Designing a minibinder for a SigE family sigma factor

The surface this binder covers has an arginine-rich helical stretch with exposed hydrophobic side chains, next to a short loop and its flanking helices. It belongs to a SigE family RNA polymerase sigma factor from Actinomycetes.

Target sequence: MTEDDEAAFDEFLAARSTALLRTAILVCGASPHDAEDLVQNALEKIYRHWSRIRHDNPESYARKVVVNAAISVSRRRRVIQEITFARPPETPIDSPDVELRDTLLAELRRLPARMRAVLVLRYWEDLSENETAALMGCSAGTVKSQAARGLARIRARMGTLEGAWG

The starting design is a helical minibinder of 90 residues: SVKEELEKLLEKAEKLSDMTPDEKMDVVEEYSDLSFKVYKNIKNVSKDLLDSVFKVEDKLYEKKGNPEVYDKLQEVIEKALDKMLEELNK

Every structure and verdict on binding here comes from computation, with no experimental measurement behind it. Each variant is built on the best design so far and compared with it, and its changes are dropped unless stated otherwise.

1. Would the binder be predicted to bind better or worse after Lys24Met, Lys64Val and Gln74Glu? Binder Lys24 has no steady contact, Lys64 hydrogen-bonds to the backbone of target Met136 and rests on target Gly137, and Gln74 lies against target Arg114. Worse, the prediction says. The variant has no reliable bound arrangement, so the cause is unclear, but offering an acid to an arginine is apparently not enough in this combination.

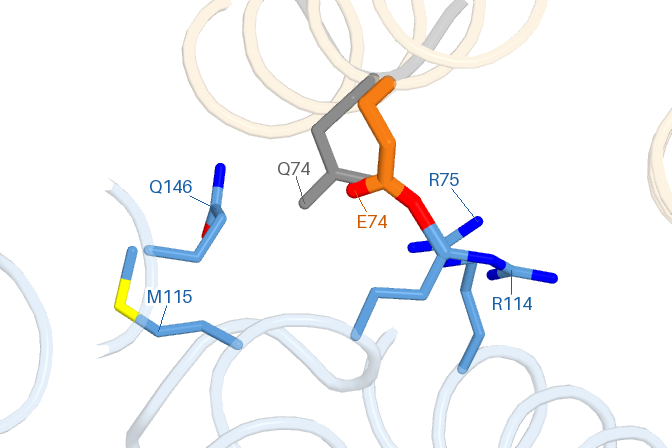
Gln74Glu is shown with the old side chain gray, the new one orange, and target Arg75, Arg114, Met115 and Gln146 blue. These views use one predicted model apiece and draw its polar contacts as dashes; only those that persist from model to model count as bonds in the text.

2. Are Pro67Leu and Leu88Val predicted to let the binder engage the target more strongly? Binder Pro67 sits against target Cys138 and Ser139, and Leu88 against target Glu82 and Ile83. No, it is expected to engage less strongly. Its placement becomes uncertain. Leucine may fit the loop less neatly than proline's compact ring, or the shorter valine may fall short of its partners.

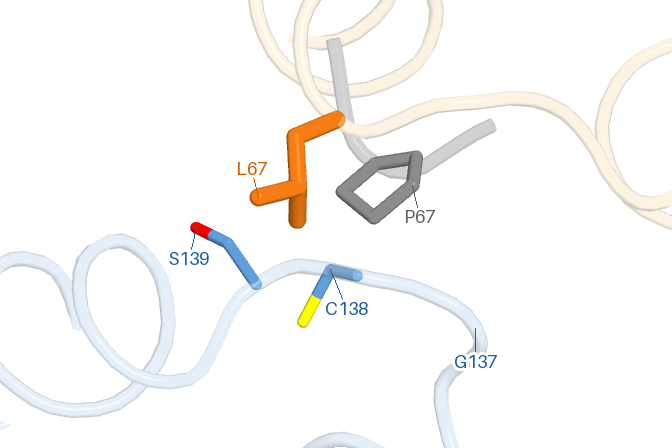
Pro67Leu is overlaid on the earlier design's pose beside target Gly137, Cys138 and Ser139.

3. What do Asp22Glu, Lys64Asn and Leu81Gln do to computed affinity for the target? Of these binder residues, only Lys64 has steady contacts, with target Met136 and Gly137. They raise predicted affinity, and all three are carried forward. Gln81 hydrogen-bonds to target Arg75, while Glu22 and Asn64 have no lasting partner. An amide can accept a hydrogen bond from arginine where leucine cannot, which plausibly explains the gain, though that change is not tested alone.

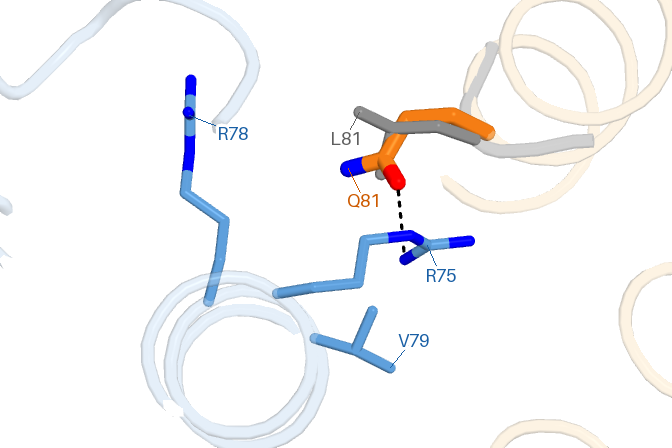
Leu81Gln appears with target Arg75, Arg78 and Val79.

4. Would predicted binding be better or worse after Glu57Leu, Tyr61Arg and Ile77Val? Binder Glu57 forms salt bridges with target Arg75 and Arg114, Tyr61 leans on target Arg114, and Ile77 grazes target Arg75. Far worse, as modelled. No dependable complex emerges. Removing an acid and adding a positive charge beside these arginines probably turns attraction into repulsion.

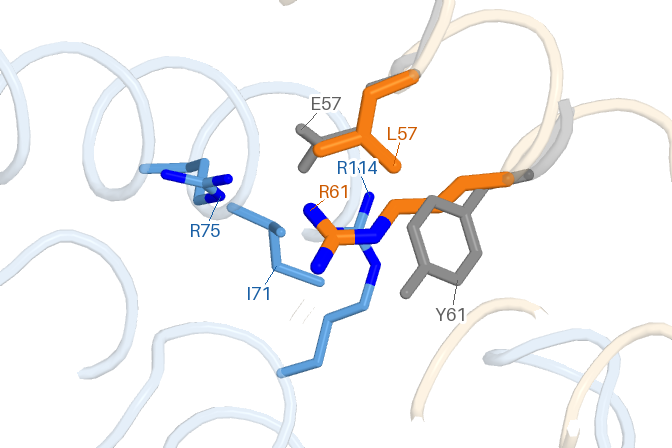
Tyr61Arg and Glu57Leu are superimposed on the earlier pose near target Ile71, Arg75 and Arg114.

5. Are Asp33Asn and Gln74Tyr expected to make the binder engage more strongly? Binder Asp33 has no consistent contact, and Gln74 now only brushes target Arg114. Yes, far more strongly by prediction, and both changes stay. Tyr74 packs against target Arg114 and Asn33 remains unpartnered, while binder Phe54 and Asp71 lose packing with target Arg75 and Thr142, respectively. Tyrosine is the likelier contributor, since an aromatic ring offers a broad face to arginine's flat charged group.

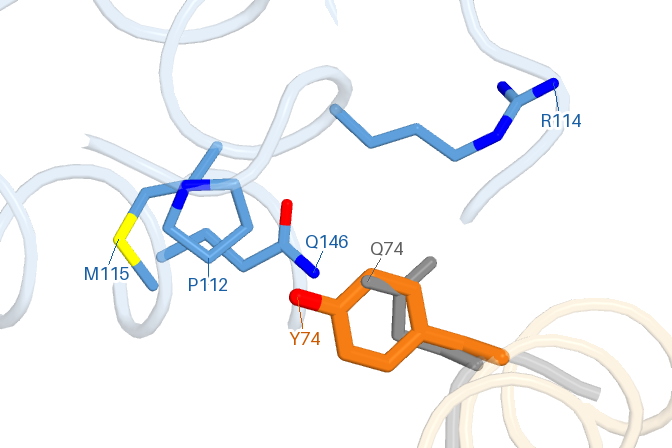
Gln74Tyr is drawn among target Pro112, Arg114, Met115 and Gln146.

6. What happens to predicted affinity with Ile77Thr, Ala80Ile and Asn89Lys? In the binder's fourth helix, Ile77 skims target Arg75, while Ala80 and Asn89 make no steady contact. Computed affinity stays about the same, so the changes are not kept. Thr77 still only skims that arginine, and Ile80 and Lys89 find no partner, which may explain the tie. Binder Glu57 regains a salt bridge with target Arg114 without evident benefit.

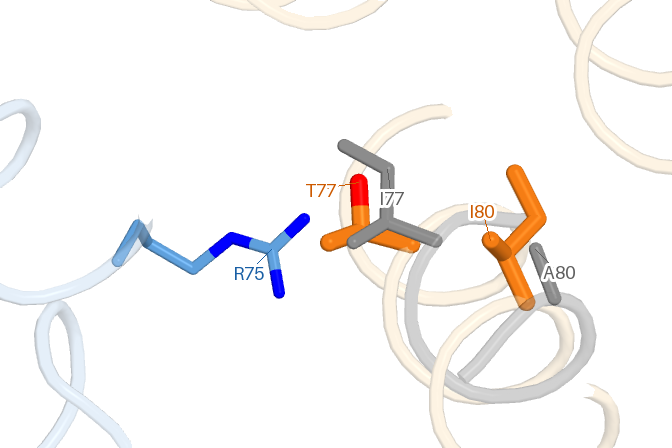
Ile77Thr and Ala80Ile are shown with target Arg75.

7. Would the binder be expected to do better or worse with Asp58Tyr, Glu62Ala and Asp71Gly? Binder Asp58 hydrogen-bonds to target Ser72 and pairs with target Arg76, Glu62 just reaches target Lys45, and Asp71 hydrogen-bonds to target Thr142. Predicted binding is far worse. The variant cannot be placed with confidence. Stripping acids from a face that meets a positive surface is a likely cause, and glycine may also loosen the helix.

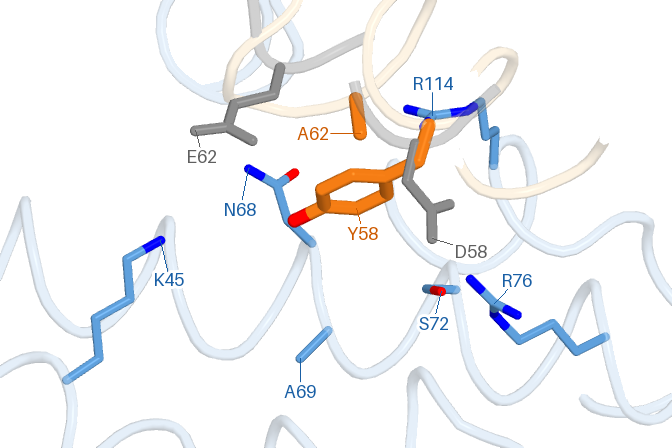
Asp58Tyr and Glu62Ala are laid onto the earlier pose, with target Lys45, Ser72, Arg76 and Arg114.

8. Will Phe54Ala, Tyr74Ser and Leu85Met strengthen the binder's predicted hold? Binder Phe54 covers target Arg76 and Val79, Tyr74 meets target Arg114, and Leu85 touches target Glu82. No, the modelled hold is far weaker. There is no trustworthy arrangement to inspect, but trading two aromatic rings for small side chains presumably removes much of the packing surface.

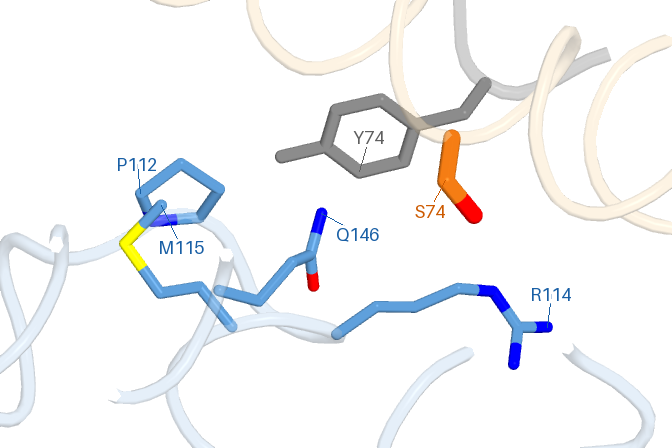
Tyr74Ser is pictured with target Pro112, Arg114, Met115 and Gln146.

9. What do Asp51Glu, Glu57Gly and Pro67Asn do to modelled affinity? Binder Asp51 and Glu57 form salt bridges with target Arg76 and Arg75, respectively, and Pro67 rests on target Cys138 and Ser139. They sharply reduce predicted affinity. The binding geometry is left unresolved. Glycine is a reasonable suspect because it sacrifices both charge and helix stability, although the other changes may contribute.

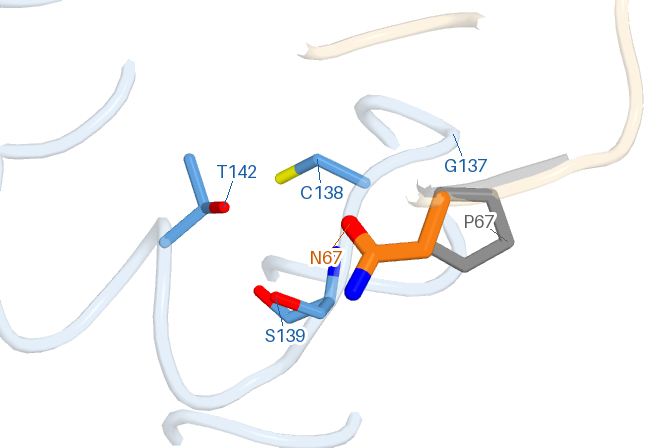
Pro67Asn is overlaid on the earlier pose near target Gly137, Cys138, Ser139 and Thr142.

10. Would the binder be expected to bind better or worse after Asp51Ile, Tyr74Gln and Gln81Leu? Binder Asp51 pairs with target Arg76, Tyr74 lies on target Arg114, and Gln81 hydrogen-bonds to target Arg75. Far worse, according to the prediction. No convincing fit is found. Positions 74 and 81 revert to their starting residues as an acid disappears, so the modelled hold on each of those arginines probably suffers.

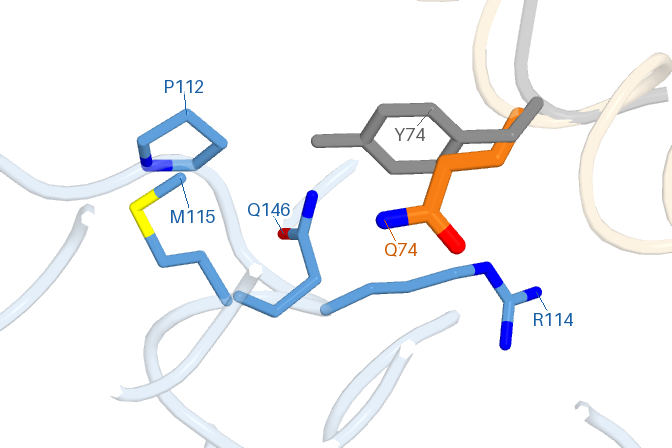
Tyr74Gln is seen beside target Pro112, Arg114, Met115 and Gln146.

11. Are Tyr39Phe, Tyr70Phe and Tyr74His expected to let the binder engage more strongly? Binder Tyr39 grazes target Arg75 and Val79, Tyr70 sits on target Gly137 and Cys138, and Tyr74 on target Arg114. No, much weaker engagement is predicted. Phe39 still brushes target Val79 and Phe70 meets target Cys138 and Thr142, but His74 has no steady contact. The smaller ring at 74 seems the likeliest problem, outweighing contacts regained by binder Phe54 and Glu57 with target Arg75 and Arg114.

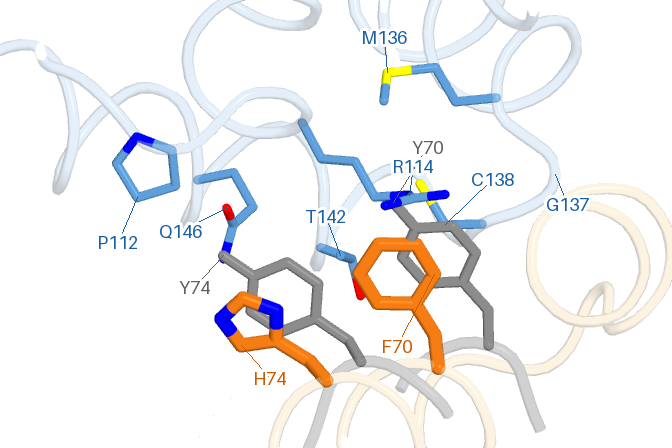
Tyr70Phe and Tyr74His appear with target Arg114, Gly137, Cys138, Thr142 and Gln146.

12. How do Tyr39Ala, Ile77Thr and Asn89Lys affect predicted affinity? Binder Tyr39 lightly touches target Arg75 and Val79, Ile77 skims the same arginine, and Asn89 is unpartnered. They greatly raise computed affinity, making this the best design so far. Ala39 has no steady contact, the backbone of Thr77 hydrogen-bonds to target Arg75, and Lys89 rests on target Glu82, though near the like charge of target Arg78. Target Arg75 also gains packing from binder Phe54 and a salt bridge from binder Glu78, and binder Glu57 again pairs with target Arg114. Binder Ile42 and Met84 lose contact with target Ile83 and Glu82, respectively. Variant 6 shares two of these changes without a gain, so perhaps removing Tyr39 lets the interface settle around target Arg75, or Ala80Ile masks a benefit in that earlier variant.

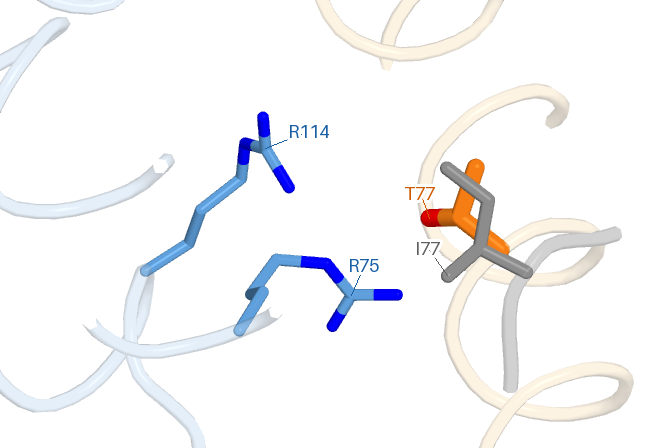
Ile77Thr is drawn with target Arg75 and Arg114.

13. Would modelled binding be better or worse with Phe54Asp and Tyr74Gln? Binder Phe54 spans target Arg75, Arg76 and Val79, while Tyr74 now packs against target Arg114 and Gln146 and hydrogen-bonds to the latter. Far worse, as computed. The variant has no well-defined position on the target. Even among arginines, an extra acid apparently cannot make up for losing both rings.

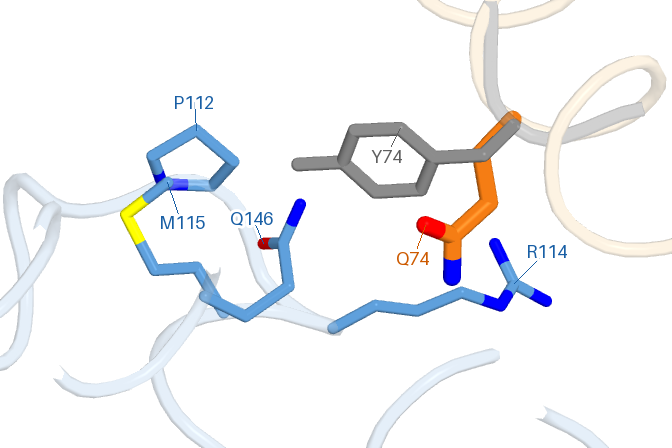
Tyr74Gln is superimposed on the earlier pose with target Pro112, Arg114, Met115 and Gln146.

14. Are Asp71Asn and Tyr74Asp expected to tighten the binder's grip? Binder Asp71 hydrogen-bonds to target Thr142, and Tyr74 engages target Arg114 and Gln146. No, the predicted grip is far looser. Asn71 keeps its hydrogen bond, but Asp74 scarcely reaches either partner. Target Arg75 also loses its salt bridge to binder Glu78 and its backbone hydrogen bond to binder Gln81. Aspartate is probably too short to replace the ring, despite its complementary charge.

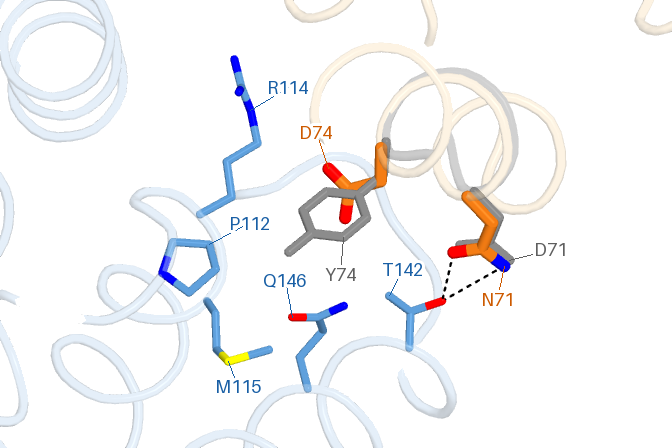
Tyr74Asp and Asp71Asn are shown near target Arg114, Thr142 and Gln146.

15. What do Asp71Ser, Gln81Met and Leu85Arg do to computed affinity? Binder Asp71 hydrogen-bonds to target Thr142, Gln81 bonds to the backbone and side chain of target Arg75 and touches target Val79, and Leu85 lies against target Arg78 and Glu82. They greatly reduce expected affinity. Ser71 hardly reaches its partner, and Met81 retains only the valine contact. Arg85 pairs with target Glu82 but sits near the positive target Arg78, while binder Lys89 leaves both and binder Ile42 regains target Ile83. Lost hydrogen bonds and repulsion plausibly outweigh the new salt bridge.

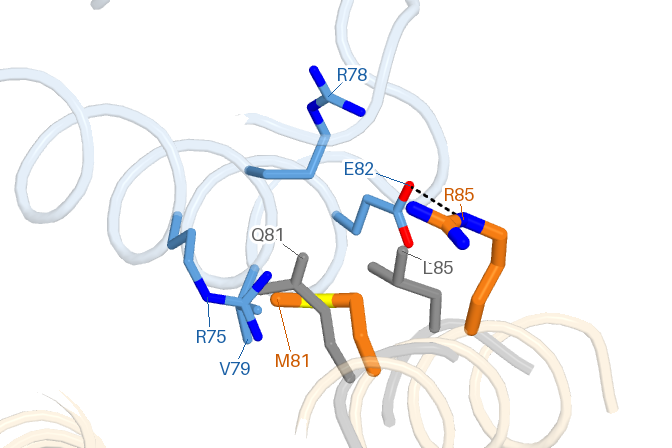
Gln81Met and Leu85Arg are pictured with target Arg75, Arg78, Val79 and Glu82.

The best design overall is variant 12, which has a confidently modelled interface and is predicted to bind far better than the start. It carries Asp22Glu, Asp33Asn, Tyr39Ala, Lys64Asn, Gln74Tyr, Ile77Thr, Leu81Gln and Asn89Lys.

Final sequence: SVKEELEKLLEKAEKLSDMTPEEKMDVVEEYSNLSFKVAKNIKNVSKDLLDSVFKVEDKLYEKNGNPEVYDKLYEVTEKAQDKMLEELKK

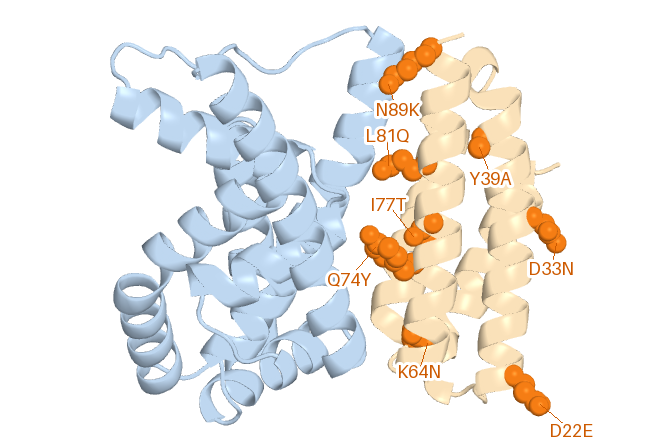
The final complex shows the target in pale blue and the binder in pale orange, with side chains that differ from the start as orange spheres.

The predictions favor a binder whose third and fourth helices surround the target's arginines with rings, acids and hydrogen-bond acceptors, although each preference is inferred from grouped changes. They favor tyrosine at binder position 74, against target Arg114 and Gln146, and glutamine at 81, bonding to target Arg75. Binder Phe54 and Tyr61 add aromatic packing, while binder Asp51, Glu57, Asp58 and Glu78 supply negative charge for target Arg75, Arg76 and Arg114.

Around that center, binder Pro67 and Tyr70 cover the target loop, Asp71 hydrogen-bonds to target Thr142, and nonpolar side chains at binder positions 50, 84, 85 and 88 line the target helix from Arg78 to Ile83. A small residue at binder position 39 is favored in company with Thr77 and Lys89. The predictions disfavor combinations that shrink the rings at 54 or 74, remove the acids facing arginines, make position 81 nonpolar, replace Pro67, or put arginine at 61 or 85.